# Editing an antibody against a bacterial acyl-CoA thioesterase

The surface this antibody Fv covers on a bacterial acyl-CoA thioesterase has two parts. One is a largely polar helix near the C-terminus, together with the tail that follows it. The other is a strand running into a loop that carries an arginine, a threonine and a lysine.

Target: MENIVERRIMWGDLDALGIVFYPRYYEWFDGCAHQFFEVIGISHDHLWKAHGIVFGLAETRCRYKRAGRYHQRIKIGTQLEDLRTKTLMLRHTVTRGDNGKTMVIGVEKRVCMDASDIHNLKMATIPEKVYQVLEDALVESTPIEP

Starting design: VH: QVQLQESGPGLVAPSQSLSITCTVSGFPVSRYIWNWVRQPPGKGLEWLGMIDQDGDTGYNSALKSRLSISKDNSKSQVFLKMNSLHTDDTARYYCARFRLSGFDYWGQGTTVTVSS VL: DIVLTQSPASLSASVGETVTITCRASGNVDNYLAWYQQKQGKSPQLLVYYASNLADGVPSRFSGSGSGTQYSLKINSLQPDDFGSYYCQHNTITSSTFGGGTKLEIK

Here is the predicted structure of the unmutated complex.
């Protein structure tokens, strides 16, 4: 399963060199991760209210292959590439809309946290109902290094 | 092609320890949850325990004190150890993969006989 | 701990008949119930997972149903190859339990 989000690179996304300021990609990936969970039926507010959990961010990594520039249209594809009993990994692939060439590859590791007491978050096993949804969405391929 | 193959000692004396190896081909052991199940002659299936992707384990509560499950991702192997054997531990022992709330791949099993 | 009770413990039927095997859970298992077939001398084979989903390659004459604490496996148009033992199973990502089994014998 892959969810695709499109955006246009705008003036405020750029640094002084006229290319995308790299923290913008992290902002976009966080939004794409939330949309991925929503599309498969386990949005973060649903996870919290129905299951008492959140997927907290543990690790992020990006490889920047091609610069993003003003007015470019991009696609950000999000896939679940690894699933464990307490953690998962998402892959974000940014491609240039006009030629499909890869611009950025991002990965993020998230940890299932018991959020039943918001003041005392603890690592937890992914609830069975949530694990089944994630497992059904999982891409069974060898991960590509970013 | 996916294969799970158990190998064990065949015959073991009471009070000794049992060690069984599940060798997995076609899948990376590190990606899945693995389970052990046994079946005494002429009887039903009994779940023994599991090991997850990170090496965390869960066990049948009645047997927990005698069981240890481990794995070696680099050798594509999952291990079962059972201590303090009794003749009632005579059974065919299976390894199986958990996926989508079922055990979708099973080994052929290996028979272990516990007798003097 | 969840306990699964299968009924009947044994069953005789003729080729072409329809049979139903039941599995009662001691508590709500939320459809996390699987069914297995085990032919004489062979490993168990997954038939149904998540109460009603057929495993790959399983003939459509098998079907699972149920919810909560009450589940069933139905075999339509029984074939000679269907004799053997059948087990229900409740499992989570960290634990599992099996029912006591149902032995199906062909008349």

At the outset, heavy-chain CDR-H2 meets the target's R84–K86 loop, while CDR-H3 and the light chain lie along the helix from E128 to D136. Every structure and binding effect here is computed, not measured.

Numbering is sequential along each chain rather than by an antibody scheme, and residues without a chain label belong to the target. Each trial edits the reference, the best design so far, and is compared with it.

## Trial 1: heavy-chain Q53E + F98L

With heavy-chain Q53E + F98L, predicted binding is greatly reduced. Heavy-chain Q53 hydrogen-bonds to Y131 and the backbone of L83 and T85, whereas heavy-chain F98 only grazes the helix. Glutamate lacks glutamine's hydrogen-bond donor, which may matter, but the edited antibody cannot be placed reliably and neither edit is isolated. Both are dropped.

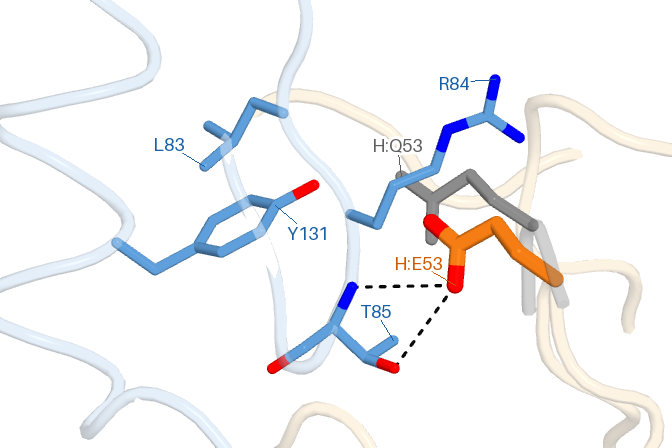
Heavy-chain Q53E beside L83, R84, T85 and Y131, with the old side chain gray, the new one orange and target residues blue. The close-ups each come from a single predicted structure, whose polar contacts are dashed; only those that persist from model to model count as bonds in the text.

## Trial 2: heavy-chain D56Y + light-chain Y32F

Heavy-chain D56Y + light-chain Y32F outperforms in silico and becomes the reference. The new tyrosine rests against K86, replacing a salt bridge. The phenylalanine gives up a hydrogen bond to the K129 backbone and lies against both E128 and K129, while heavy-chain R99 loses its salt bridge to E140. Charged side chains have hydrocarbon stems, which may suit either ring.

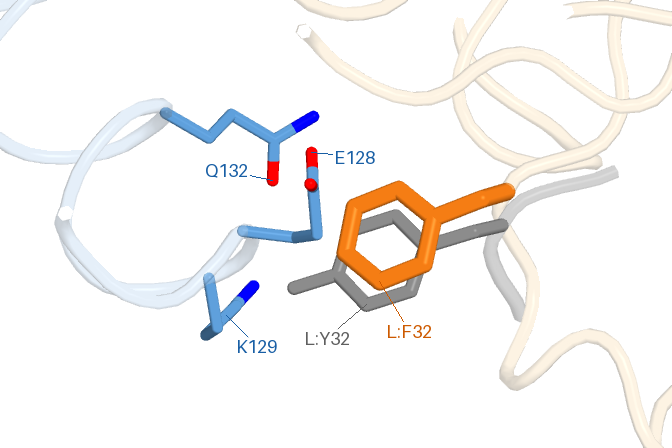
Light-chain Y32F with E128, K129 and Q132.

## Trial 3: light-chain I93K

Light-chain I93K leaves predicted binding essentially unchanged and is not kept. Like the isoleucine, the lysine touches T85, T125 and Y131, and it adds a salt bridge to E128 and a hydrogen bond to the I126 backbone. The cost of stripping water from its charge may cancel those gains.

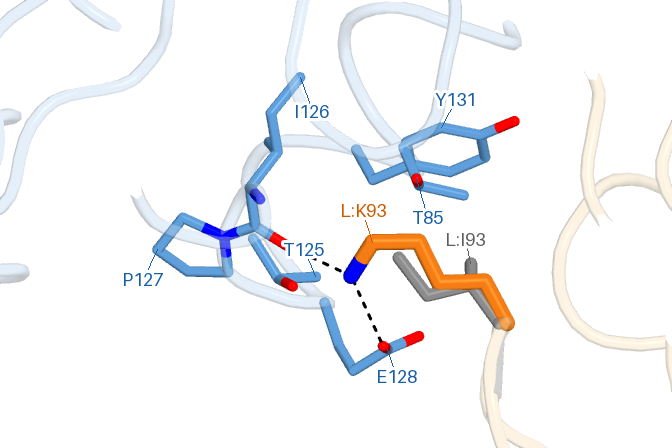
Light-chain I93K among T85, T125, I126, E128 and Y131.

## Trial 4: light-chain Y50W

The light-chain Y50W variant is expected to be a weaker binder, so the tyrosine stays. Both rings lean on Q132, but the hydrogen bond moves from K129 to Q132, and light-chain I93 loses touch with T125. The bulkier indole may fit less comfortably against the helix.

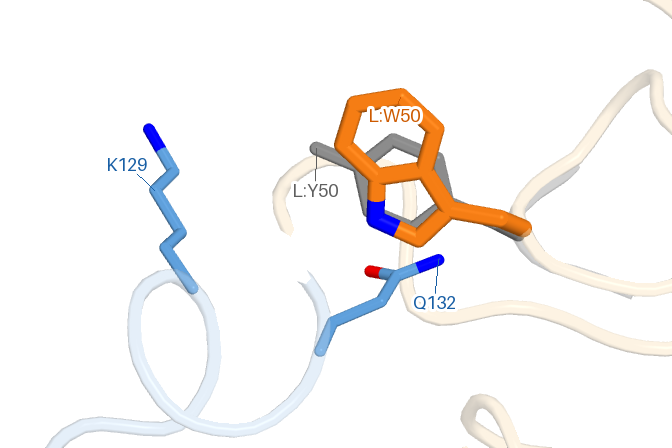
Light-chain Y50W next to K129 and Q132.

## Trial 5: heavy-chain G26Y + Y56P

Heavy-chain G26Y + Y56P performs on a par with the reference in silico and is set aside. The glycine skims P143 and I144 and the old tyrosine rests on K86, but neither replacement holds a target contact. This suggests that the ring on K86 is dispensable.

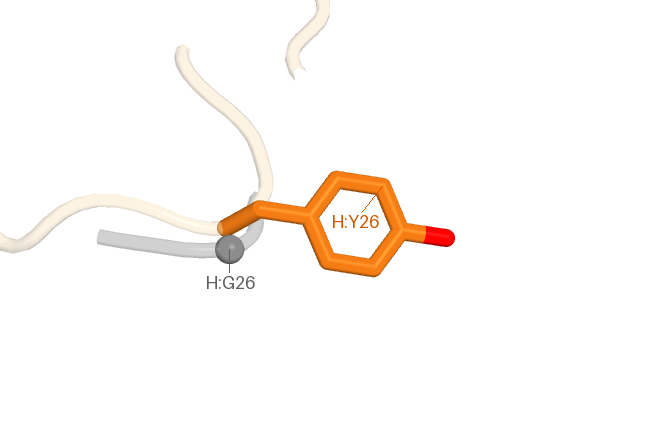
Heavy-chain G26Y, with no target residue near enough to draw.

## Trial 6: heavy-chain F27L + F98R

Predicted binding is improved by heavy-chain F27L + F98R, and both edits enter the reference. The arginine trades a ring contact with Y131 for a salt bridge to E128, and the heavy-chain L100 backbone gains a hydrogen bond to Q132. The leucine, like its predecessor, only brushes the tail. Charge pairing with the acidic helix is a plausible explanation, though the pair shares the credit.

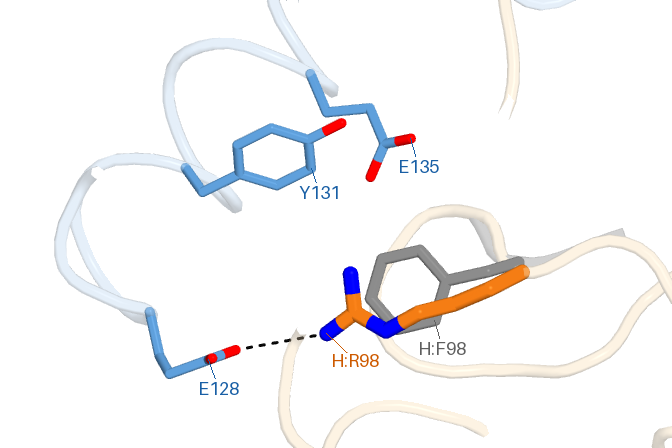
Heavy-chain F98R with E128, Y131 and E135.

## Trial 7: heavy-chain Y32K + light-chain F32Y

Heavy-chain Y32K + light-chain F32Y underperforms in silico and is discarded. The heavy-chain edit removes a faint contact with E140. The restored light-chain tyrosine regains its hydrogen bond to the K129 backbone but lacks the phenylalanine's packing against K129 and Q132, and light-chain D30 also stops resting on K129. Close ring contact may be worth more here than the hydroxyl.

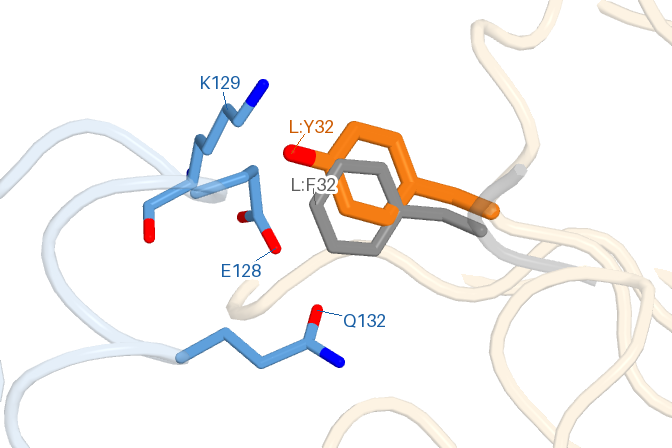
Light-chain F32Y beside E128, K129 and Q132.

## Trial 8: heavy-chain G26Y

On its own, heavy-chain G26Y makes no clear difference to predicted binding, and the reference stands. Where the glycine hardly reaches P143, the tyrosine lies against E145, and heavy-chain P28 now meets S141. Chain ends are often mobile, which may be why these contacts add so little.

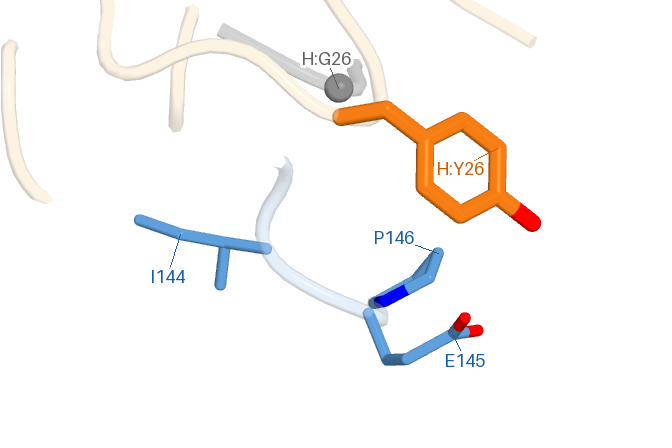
Heavy-chain G26Y near I144, E145 and P146.

## Trial 9: heavy-chain I33V + light-chain Y50F

Heavy-chain I33V + light-chain Y50F reduces predicted binding and is not adopted. The isoleucine spans T85 and Y131, while valine, one carbon smaller, just grazes Y131. The light-chain ring stays on Q132 without its hydroxyl. Looser packing between loop and helix could explain the result, but either edit may contribute.

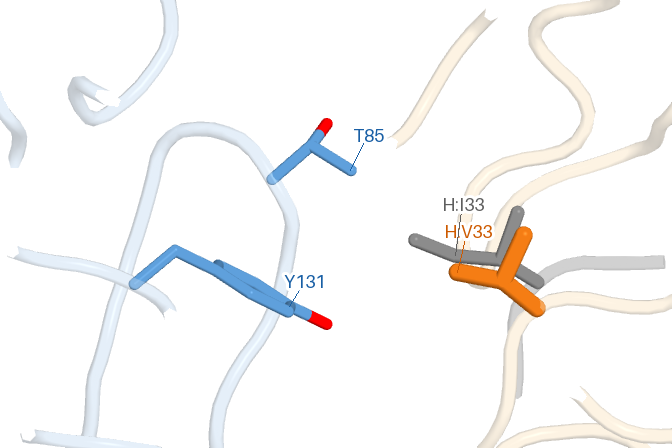
Heavy-chain I33V with T85 and Y131.

## Trial 10: heavy-chain L100S + light-chain D30E

A weaker binder is expected from heavy-chain L100S + light-chain D30E, so neither edit is kept. Serine retains the backbone hydrogen bond to E135 but loses the one to Q132, along with leucine's packing against E135 and D136. The light-chain glutamate adds a salt bridge to K129, which apparently cannot compensate.

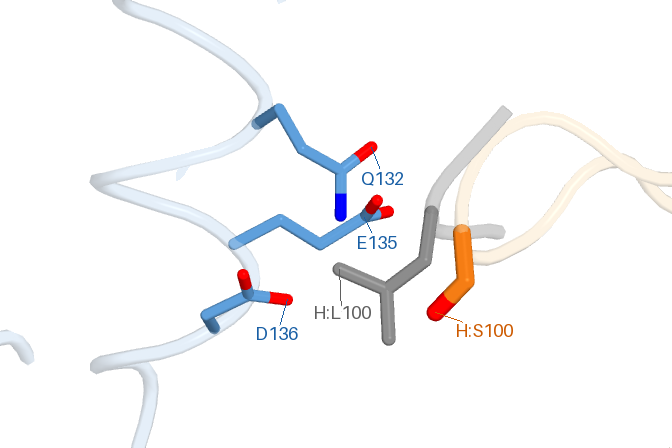
Heavy-chain L100S alongside Q132, E135 and D136.

## Trial 11: heavy-chain L27V + R98I

In silico, heavy-chain L27V + R98I underperforms the reference, which stays in place. Valine loses only a marginal contact with P143, whereas isoleucine cannot replace the arginine's salt bridge to E128. The hydrogen bond from heavy-chain S101 to Q132 also disappears. This fits a preference for positive charge opposite E128, although the same two positions again change together.

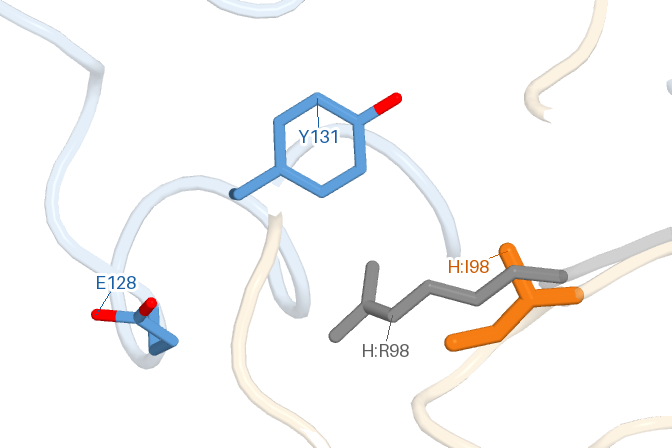
Heavy-chain R98I beside E128 and Y131.

## Trial 12: heavy-chain P28L

Predicted binding is about the same with heavy-chain P28L, which is not carried forward. Proline scarcely reaches I144 and leucine finds no lasting partner, so this position seems peripheral.

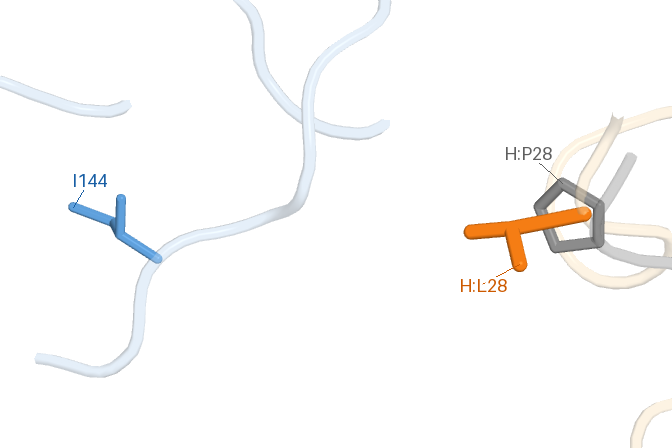
Heavy-chain P28L near I144.

## Trial 13: light-chain T92F

Light-chain T92F is expected to give a stronger binder and joins the reference. Both side chains sit against E128, but the ring presumably covers more of its stem. Elsewhere, heavy-chain R31 gains hydrogen bonds to the backbone of E81 and V139, while heavy-chain I33 and light-chain I93 leave T85. The gain belongs to this single edit, though it may partly act through those adjustments.

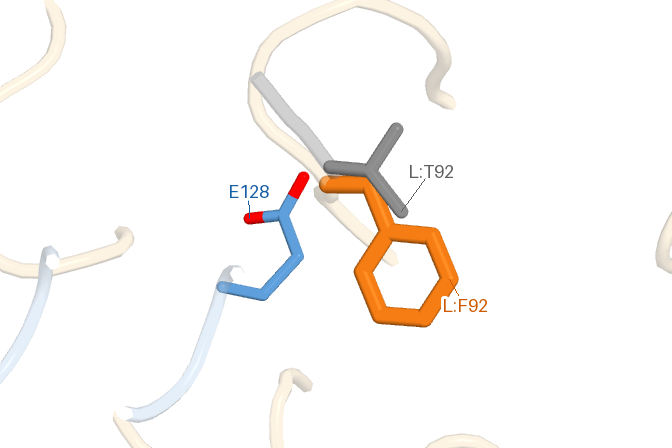
Light-chain T92F next to E128.

## Trial 14: heavy-chain D54E + light-chain F92S

With heavy-chain D54E + light-chain F92S, predicted binding is reduced, and the pair is dropped. The glutamate preserves the salt bridge to R84 and adds packing there, while the serine hardly reaches E128. Given the previous trial, losing the ring is the likelier cause, though contacts from heavy-chain Y56 to K86 and light-chain D30 to K129 also lapse.

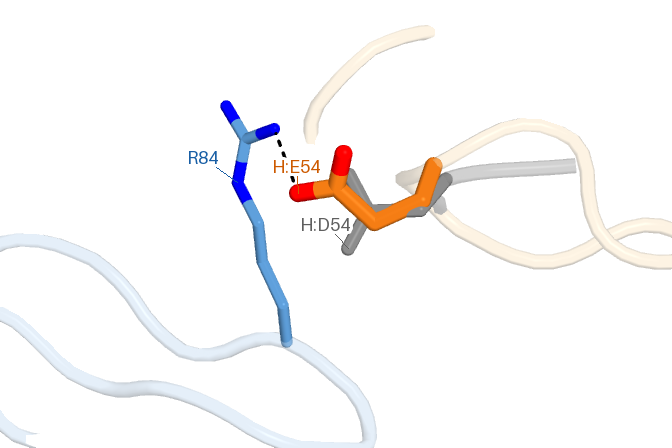
Heavy-chain D54E with R84.

## Trial 15: heavy-chain R98V + L100F

Heavy-chain R98V + L100F underperforms by a wide margin in silico and is rejected. Valine forfeits the salt bridge to E128. Phenylalanine holds on to E135 but loses leucine's contacts with Q132 and D136, and the antibody shifts on the target. Disturbing two helix contacts at once probably unseats CDR-H3.

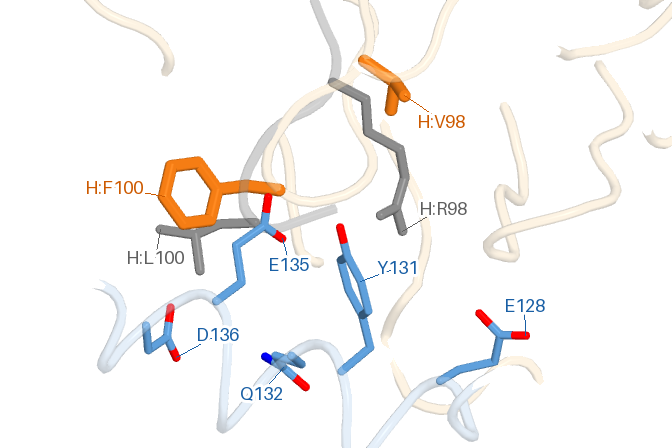
Heavy-chain R98V + L100F with E128, Y131, Q132, E135 and D136.

## Trial 16: heavy-chain Y32I

Heavy-chain Y32I leaves predicted binding roughly level, so the reference is retained. The tyrosine only skims E140, and isoleucine has no stable target contact. This tolerance hints that the light-chain edit drives the loss in trial 7, although lysine need not behave like isoleucine.

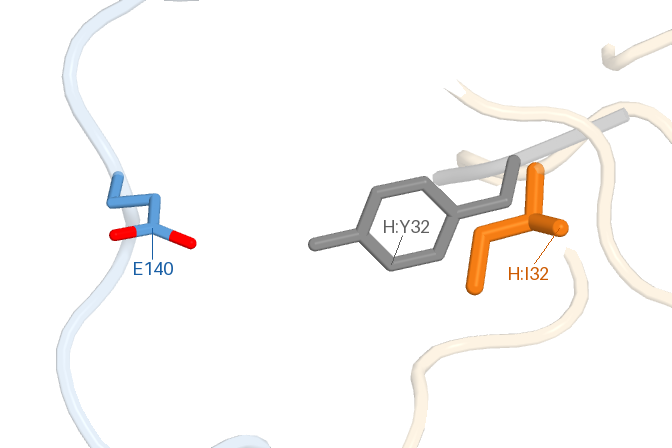
Heavy-chain Y32I near E140.

## Trial 17: heavy-chain Y32A + S101H

The heavy-chain Y32A + S101H variant is expected to be a much weaker binder and is discarded. Histidine presses against Q132 where serine makes a hydrogen bond, and the heavy-chain L100 backbone loses its bond to Q132 too. Heavy-chain R98 does gain a salt bridge to E135. Crowding at Q132 is a reasonable reading, since the alanine gives up only a slight contact with E140, but alanine could also leave its own loop less supported.

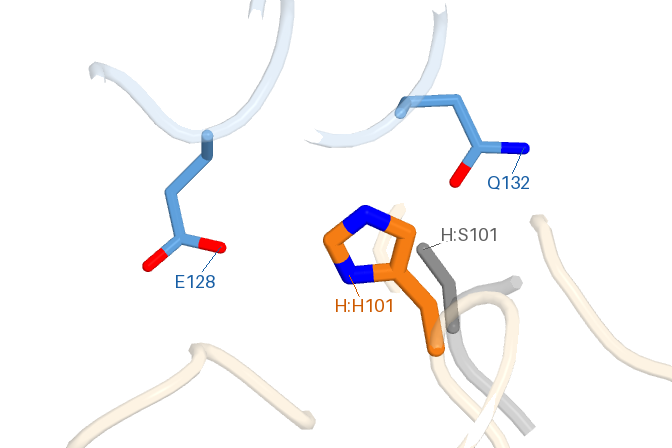
Heavy-chain S101H beside E128 and Q132.

## The final design

The best design is the reference from trial 13, carrying heavy-chain F27L + D56Y + F98R and light-chain Y32F + T92F. It is expected to be a much stronger binder than the starting design, and its interface is modelled with confidence.

Final sequence: VH: QVQLQESGPGLVAPSQSLSITCTVSGLPVSRYIWNWVRQPPGKGLEWLGMIDQDGYTGYNSALKSRLSISKDNSKSQVFLKMNSLHTDDTARYYCARRRLSGFDYWGQGTTVTVSS VL: DIVLTQSPASLSASVGETVTITCRASGNVDNFLAWYQQKQGKSPQLLVYYASNLADGVPSRFSGSGSGTQYSLKINSLQPDDFGSYYCQHNFITSSTFGGGTKLEIK

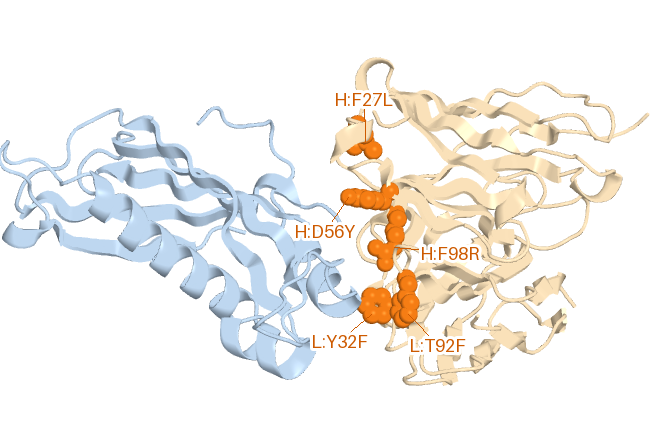
The whole final complex, with the target pale blue, the binder pale orange and side chains that differ from the start as orange spheres.

## What this target wants from a binder

Along the helix, the predictions favor nonpolar packing against polar side chains, backed by a few well-placed polar bonds. The clearest case is phenylalanine at light-chain 92, against E128. Paired edits also point to phenylalanine at light-chain 32, arginine at heavy-chain 98 opposite E128, leucine at heavy-chain 100 across E135 and D136, and a small hydrogen-bonding serine at heavy-chain 101 for Q132. Tyrosine is preferred at light-chain 50.

Toward the loop, the favored design keeps isoleucine at heavy-chain 33 on Y131, glutamine at heavy-chain 53 bonding to L83 and Y131, and heavy-chain aspartates 52 and 54 facing T85 and R84.

The predictions argue against shrinking the packing residues at heavy-chain 33 and 100 or light-chain 92, adding bulk around Q132, and placing an acid at heavy-chain 53, though most of that evidence comes from paired edits. Reaching for the far end of the tail brings no computed gain, and an extra salt bridge does not by itself ensure better predicted binding.